Side-chain replacements in a minibinder against an Aspergillus TUDOR domain protein

The target is the hypervirulence associated protein TUDOR domain-containing protein from Aspergillus.

Target sequence, possibly a single domain: MTESQIPDSIVREGGTRPYVTPYLDKPKFHVGDQVYVVGPDGNLEGVFLVASVLAPDSCTLSDEYGNPAKGGTAIKVESLVAA

Starting minibinder: SEAVEKALEALDEIEKAYKRGASIKEELRLMKEMQFYLEELKKEISDSLRILLAAVKVQLQALINNLKGMPMSEEEIEERYYPMREELEEIANQ

Co-folded model of the target and the binder:
Amino acid sequence: MTESQIPDSIVREGGTRPYVTPYLDKPKFHVGDQVYVVGPDGNLEGVFLVASVLAPDSCTLSDEYGNPAKGGTAIKVESLVAA
Amino acid sequence: SEAVEKALEALDEIEKAYKRGASIKEELRLMKEMQFYLEELKKEISDSLRILLAAVKVQLQALINNLKGMPMSEEEIEERYYPMREELEEIANQ
Repeated sequence: MTESQIPDSIVREGGTRPYVTPYLDKPKFHVGDQVYVVGPDGNLEGVFLVASVLAPDSCTLSDEYGNPAKGGTAIKVESLVAA
Repeated sequence: SEAVEKALEALDEIEKAYKRGASIKEELRLMKEMQFYLEELKKEISDSLRILLAAVKVQLQALINNLKGMPMSEEEIEERYYPMREELEEIANQ
């Protein structure tokens, strides 16, 4: 597949961001990102900040003051949406 | 404000120290200096900017927590420092 995806080593988001691979190893969120937690009923709770990234699919959160949220527990990124 | 400018200066010094391979002790000293200026900034910041300041604080704490971790590549360095600088510059523009 050689269509218009940007080849690498050329477009840049912080310099030389070459190419996008599928989301196999890159975390969806980074520390400091603002997110909402999607509850089991679909309601959004937030805003929160990502405080740490434990794994590509797991992070901890802080409140808007920088204090731990949700007791500092690991949260699956599947439960988060960008704010 | 003078606090935000001092925090930006500290951030630049931390990045430079990391790139030149400074000791963990020197890096921690600089990071603690930056934390001091962030606490000074907290005293004067408007409510509308509070979450940006909180974002800088959690990002810096994550760097501190990883001082003993694996060295960062150039790309990882940019991913960690650039957002903090942008957030502080946004605060400085208010």

All structures and binding outcomes described here are computed predictions, not measurements.

The first step makes R50D and I51L in helix 3 of the binder. Arg50 forms a salt bridge with target Glu64 and rests against target Tyr65, while Ile51 lies against target Gln34, Val47, Leu49 and Glu64. Carrying both replacements, the binder is greatly impaired in predicted binding relative to the starting design, which remains the template, the best design so far. No reliable pose emerges. Aspartate may repel Glu64, although the leucine could also contribute.

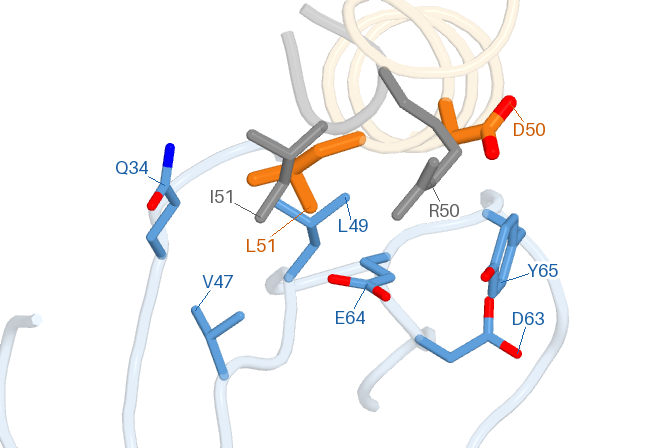
R50D and I51L are overlaid on the earlier pose, with old side chains gray, new ones orange and target residues, including Leu49, Glu64 and Tyr65, blue. In every panel, a dashed line is a polar contact in that particular model; the text follows the consensus of the predictions, so the two can differ.

The second step pairs Q59Y with E79F. Binder Gln59 hydrogen-bonds to the backbone of target Val31 and contacts both it and Gly32; binder Glu79 has no lasting partner. With these installed, the design is expected to prove a far inferior binder. It cannot be placed with confidence, perhaps because tyrosine is too bulky so near the target backbone.

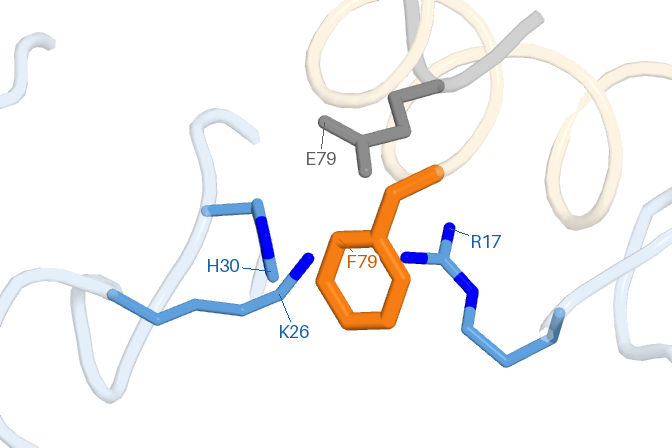
E79F is overlaid on the earlier pose with target Arg17, Lys26 and His30.

The third step makes Y37D in helix 2 and E79Y in helix 4, where neither original residue steadily touches the target. Carrying them, the binder is predicted to bind better than the template, and takes its place. The pose shifts, but neither new residue gains a steady partner, so their contacts do not explain the gain.

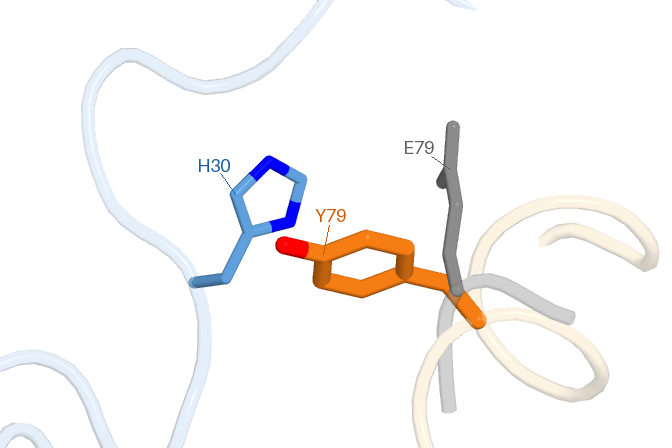
E79Y is shown with target His30, the old binder overlaid on the new pose.

The fourth step introduces G21H in a loop and K68S in helix 3, both at positions without persistent target contact. The modelled interface after these replacements is much less stable. No dependable pose is found, and the contacts offer no reason, though losing a flexible glycine could strain the binder's loop.

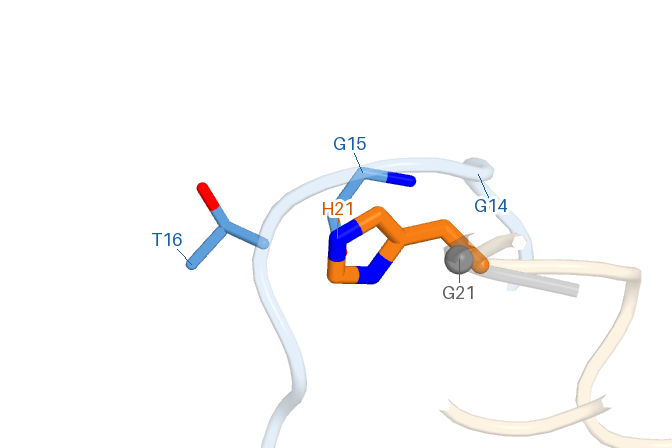
G21H is overlaid on the earlier pose with target Gly14, Gly15 and Thr16.

The fifth step makes A54S and N66L in helix 3. Ala54 sits against target Tyr65, and binder Asn66 grazes target Arg17 and Tyr19. Relative to the template, this binder is severely impaired in predicted binding. In a different pose, Ser54 keeps the tyrosine contact and hydrogen-bonds to the backbone of target Glu64, while Leu66 has no steady partner. The new bond may not repay the cost of stripping water from a hydroxyl, but the two effects are inseparable.

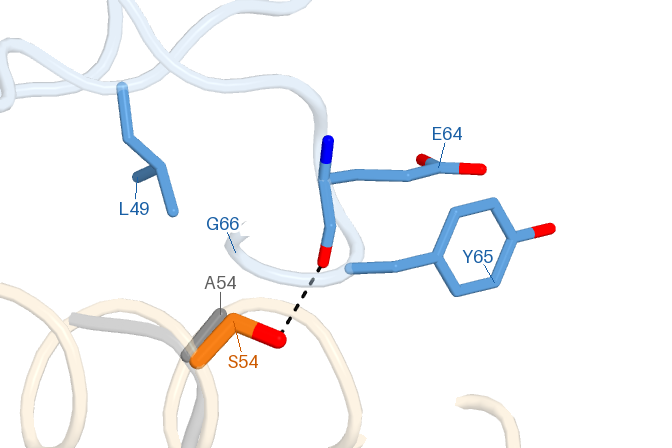
A54S is shown with target Glu64 and Tyr65, the old binder overlaid on the new pose.

The sixth step combines R50I, G69F, S73N and I77N. In this template Arg50 leans on target Tyr65, and the other three residues lightly brush the target between Arg17 and Tyr23. With all four installed, the design is expected to be a much poorer binder. Its placement is uncertain. Branched isoleucine may substitute badly for the long arginine, though any of the four could be responsible.

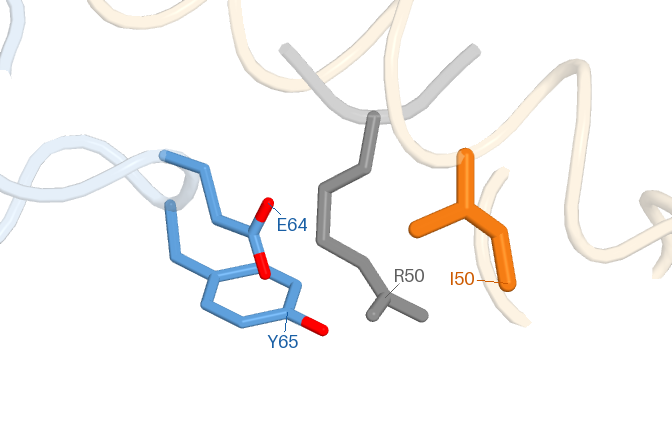
R50I is shown with target Glu64 and Tyr65.

The seventh step makes I24V and P71A. Binder Ile24, in helix 2, rests on target Pro18, and loop residue Pro71 skims target Tyr19 and Thr21. Carrying this pair, the binder is predicted to bind far worse than the template. Both positions lose their contacts as the pose shifts, although binder Tyr79 now meets target His30. Reduced nonpolar contact and a looser loop are possible causes.

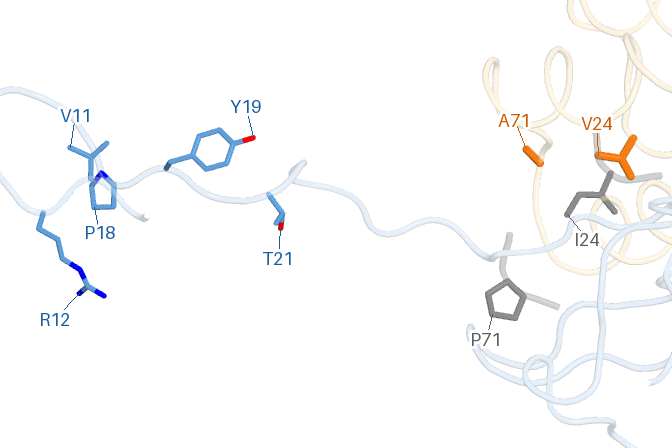
I24V and P71A are shown with target Pro18, Tyr19 and Thr21.

The eighth step introduces Y18D and R50W. Binder Tyr18, in helix 1, lies against target Arg17, and binder Arg50 against target Tyr65. The resulting interface is computed to be far less stable, with no trustworthy pose. Aspartate lacks the tyrosine's broad face, and rigid tryptophan may not fit where arginine does.

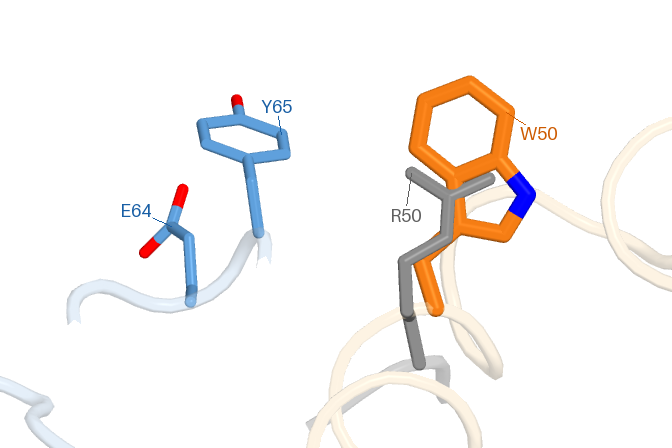
R50W is shown with target Glu64 and Tyr65.

The ninth step makes K42R in helix 2 with R80Q and E87R in helix 4. Only Arg80 engages the target, through a hydrogen bond to the Val31 backbone. Carrying these replacements, the binder is improved in predicted binding and becomes the template. Arg42 stays free, Gln80 only grazes Val31, and Arg87 lies against target Gly32 and hydrogen-bonds to its backbone. Binder Gln59 loses Gly32, while binder Leu67 gains target Arg17. Arginine's long reach and hydrogen-bond donors plausibly help, although E87R is not tested alone.

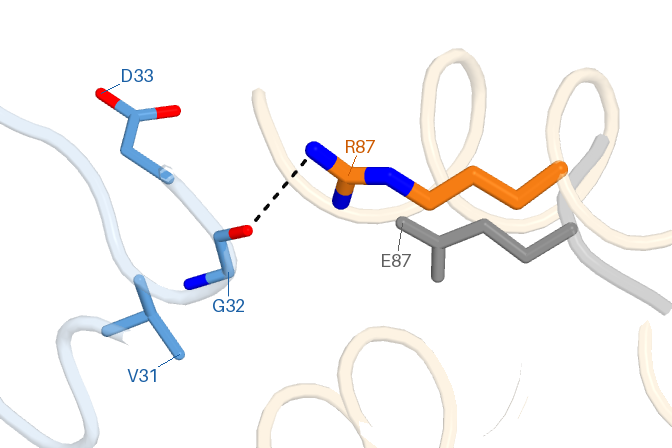
E87R is shown with target Val31, Gly32 and Asp33.

The tenth step pairs I51T with A55Y in helix 3. Ile51 covers target Gln34, Val47, Leu49 and Glu64, and Ala55 abuts target Gly32 and Leu49. With these installed, the design is expected to prove a far inferior binder. No convincing complex forms. Threonine offers less nonpolar surface, and tyrosine probably crowds a space suited to a methyl group.

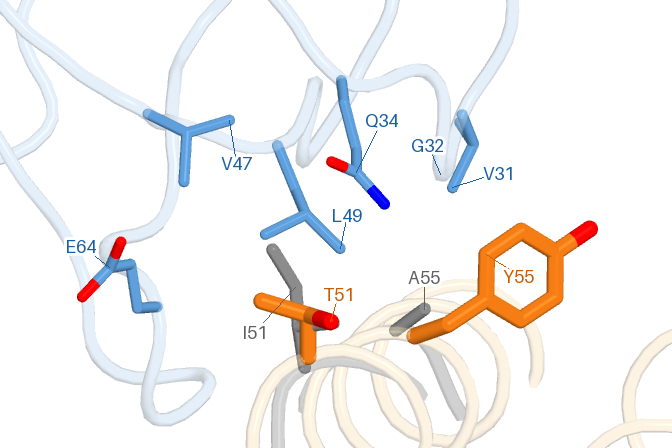
I51T and A55Y are shown with target Gly32, Gln34, Val47 and Leu49.

The eleventh step makes E27L and P83S. Binder Glu27, in helix 2, forms a salt bridge with target Arg17; Pro83, in helix 4, has no steady partner. This binder is predicted to bind better than the template, and succeeds it. Neither new residue holds the target. In a shifted pose, binder Tyr18, Ile24 and Asn66 lose contacts at target Arg17 and Pro18, while binder Gln59 regains target Gly32 and binder Gln80 hydrogen-bonds to the target Val31 backbone. Removing proline may regularize helix 4, though E27L could equally drive the shift.

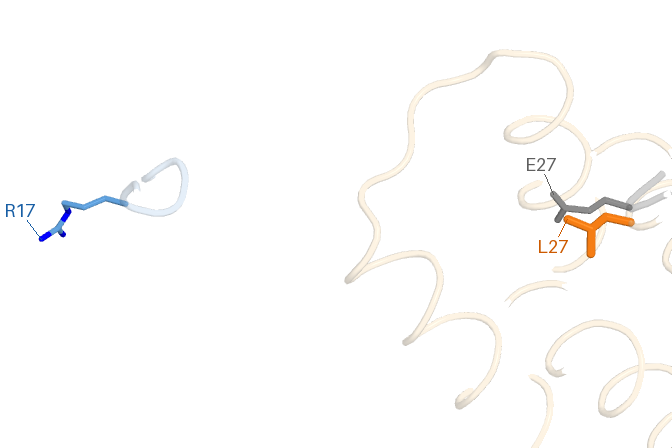
E27L is shown with target Arg17.

The twelfth step combines R50F, I51F, K57W and Y79S. Arg50 and, faintly, Lys57 touch target Tyr65, Ile51 occupies the patch around target Leu49, and Tyr79 rests on target His30. Afterwards the modelled interface is much less stable. Both phenylalanines keep the old partners, Trp57 brushes target Gly66, and Ser79 loses His30. As the pose shifts, binder Ala54, Ala55 and Gln59 lose target Tyr65, Leu49 and Gly32 respectively, despite gains nearby. The added bulk may displace helix 3.

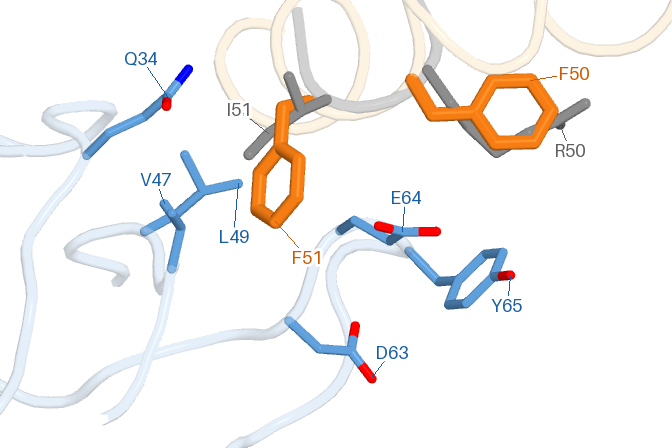
R50F and I51F are shown with target Gln34, Leu49, Glu64 and Tyr65.

The thirteenth step makes E2I, K16A and Y18K in helix 1 and L53W in helix 3. None of the outgoing residues has a lasting target contact. Carrying all four, the binder is improved in predicted binding and becomes the template. Of the new residues only Trp53 reaches the target, grazing Tyr65. The pose shifts, however, so that binder Arg50 recovers its salt bridge with target Glu64 and binder Lys57 meets target Gly66. The benefit may therefore be an indirect reseating of helix 3.

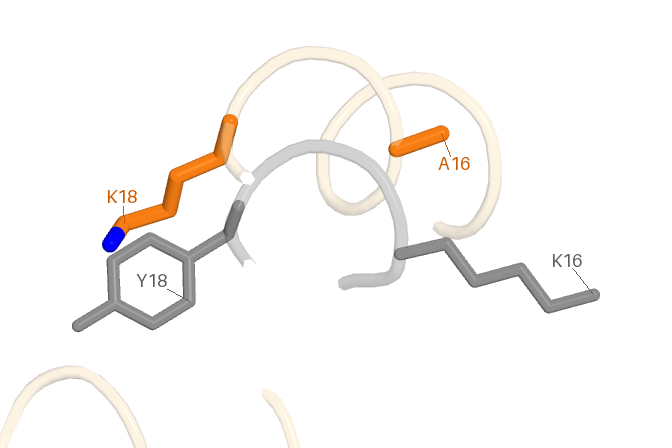
Y18K and K16A are shown, with no target residue near enough to draw.

The fourteenth step introduces R50V, A55N, K57L and V58M along helix 3. Arg50 engages target Glu64 and Tyr65, Ala55 skims target Gly32 and Leu49, and Lys57 and Val58 meet target Gly66, with Val58 also touching target Ala51. With these installed, the design is expected to be a much weaker binder. No reliable pose remains. Valine cannot form the salt bridge, and larger residues at 55 and 58 may obstruct close approach.

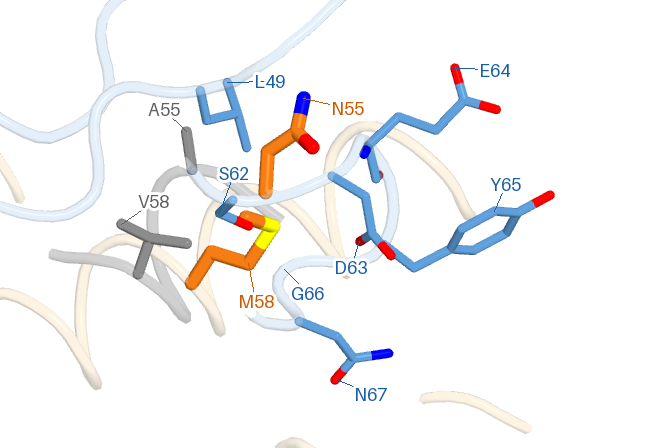
V58M and A55N are overlaid on the earlier pose with target Leu49, Tyr65 and Gly66.

The fifteenth step makes A54F and R87H. Binder Ala54 sits against target Tyr65, and binder Arg87 bonds to the target Gly32 backbone. Carrying this pair, the binder is predicted to bind far worse than the template. Phe54 contacts target Leu49 and Gly66 instead, and His87 scarcely reaches Gly32. Despite new contacts elsewhere, the Arg50 salt bridge breaks and binder Lys57 and Val58 leave Gly66, suggesting that the phenyl ring acts as a wedge.

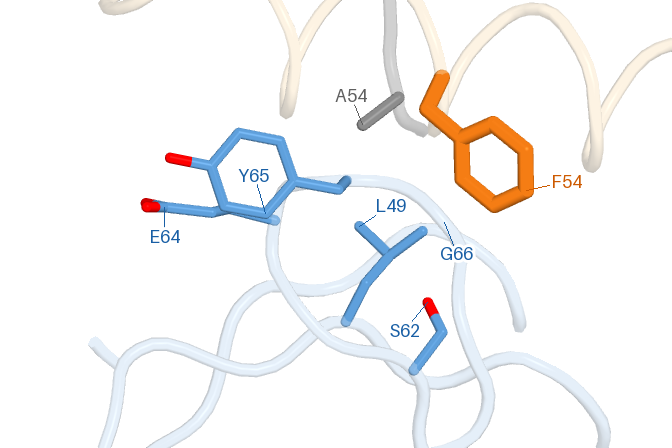
A54F is shown with target Leu49, Glu64, Tyr65 and Gly66.

The sixteenth step combines I51P, K57L, M70R and E76R. Ile51 touches target Gln34, Leu49 and Glu64, Lys57 meets target Gly66, loop residue Met70 is free, and Glu76 in helix 4 hydrogen-bonds to target His30. The interface after these replacements is computed to be far less stable. Pro51, Leu57 and Arg70 make only glancing contacts, Arg76 moves to target Val53, and binder Gln80 loses its backbone bond. Proline may distort helix 3, while the charge reversal may loosen helix 4 from the target.

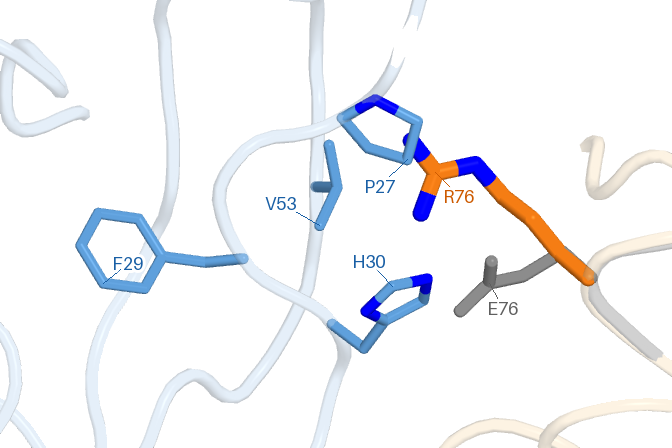
E76R is shown with target His30 and Val53, the old binder overlaid on the new pose.

The seventeenth step makes I51V and A62L in helix 3. Ile51 contacts target Gln34, Leu49 and Glu64, and Ala62 faces target Val31. Relative to the template, this binder is greatly impaired in predicted binding. Val51 retains only Gln34. Leu62 still meets Val31, but binder Lys57 and Glu76 no longer lie against target Gly66 and His30. Valine may underfill its site, leucine may overfill its own, or both.

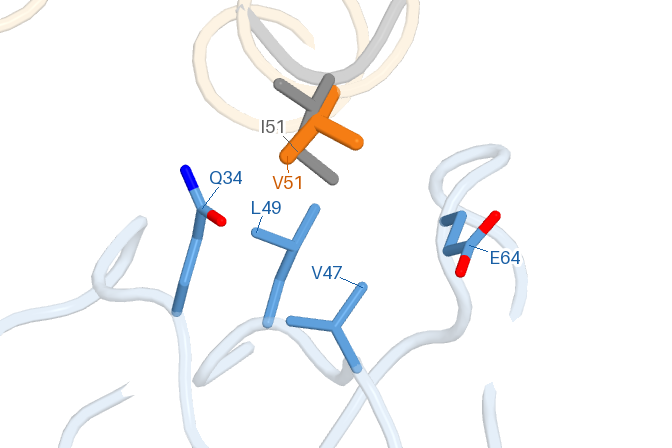
I51V is shown with target Gln34, Val47, Leu49 and Glu64.

The eighteenth step pairs Y82R with R87K in helix 4. Tyr82 has no steady partner, whereas Arg87 bonds to target Gly32. With these installed, the design is expected to prove a roughly equivalent binder, and the template is retained. Arg82 stays free and Lys87 merely grazes Gly32, so the hydrogen bond appears dispensable, at least in this pairing.

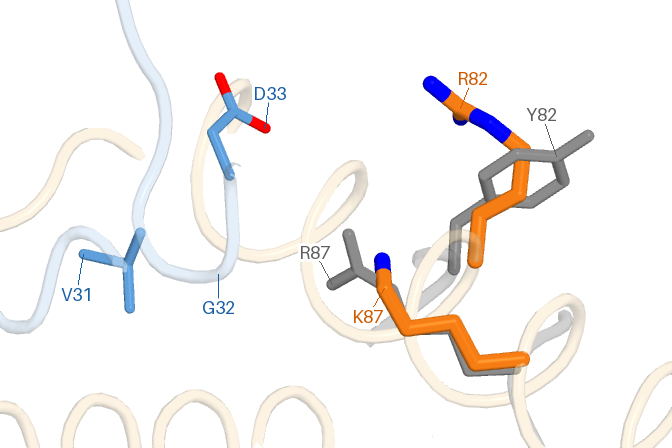
R87K and Y82R are shown with target Val31, Gly32 and Asp33.

The nineteenth step introduces R50E, A55E and R87Y. Arg50 pairs with target Glu64, Ala55 brushes target Gly32 and Leu49, and Arg87 bonds to Gly32. Carrying these, the binder is predicted to bind far worse than the template. It finds no credible pose, plausibly because Glu50 repels Glu64 and Glu55 forces a charge into a tight, partly nonpolar space.

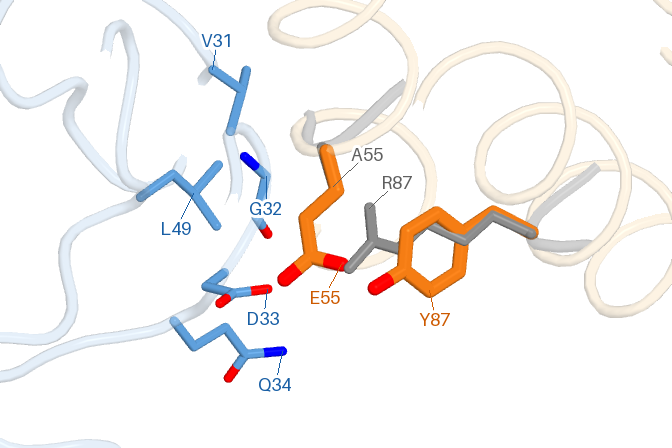
R87Y and A55E are overlaid on the earlier pose with target Gly32, Asp33 and Leu49.

The best design is thus the template from the thirteenth step, which is predicted to bind far better than the start. It carries E2I, K16A, Y18K, E27L, Y37D, K42R, L53W, E79Y, R80Q, P83S and E87R.

Its sequence is: SIAVEKALEALDEIEAAKKRGASIKELLRLMKEMQFDLEELRKEISDSLRILWAAVKVQLQALINNLKGMPMSEEEIEYQYYSMRERLEEIANQ

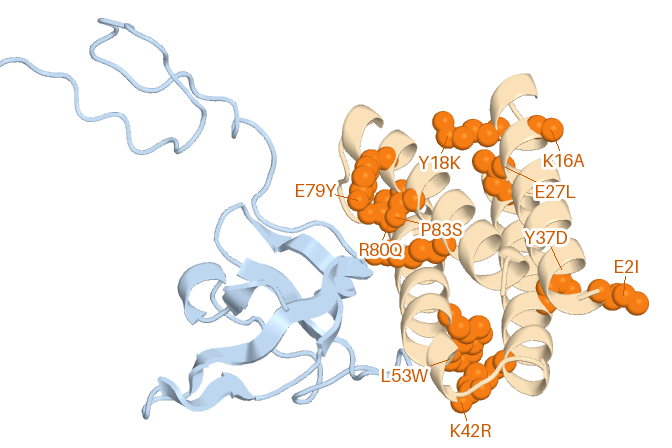
The final complex shows the target in pale blue, the binder in pale orange and side chains differing from the start as orange spheres.

The predictions favor a binder whose helix 3 fits closely against the target. They favor arginine at 50 beside target Glu64 and Tyr65, and isoleucine at 51 against target Gln34 and Leu49. Alanine suits binder positions 54, 55 and 62, with Lys57 and Val58 over target Gly66 and Gln59 against target Val31 and Gly32. Helix 4 adds polar and aromatic contacts: Glu76 and Tyr79 meet target His30, while Gln80 and Arg87 hydrogen-bond to the target backbone, although lysine seems acceptable at 87. Contacts around target Arg17 appear expendable.

The predictions disfavor acidic or hydrophobic residues at 50, even conservative replacements at 51, and added bulk at 54, 55, 58, 59 or 62. Because every step changes several residues together, each of these preferences remains an inference. All the predicted gains come from sets of replacements that leave this face of helix 3 intact.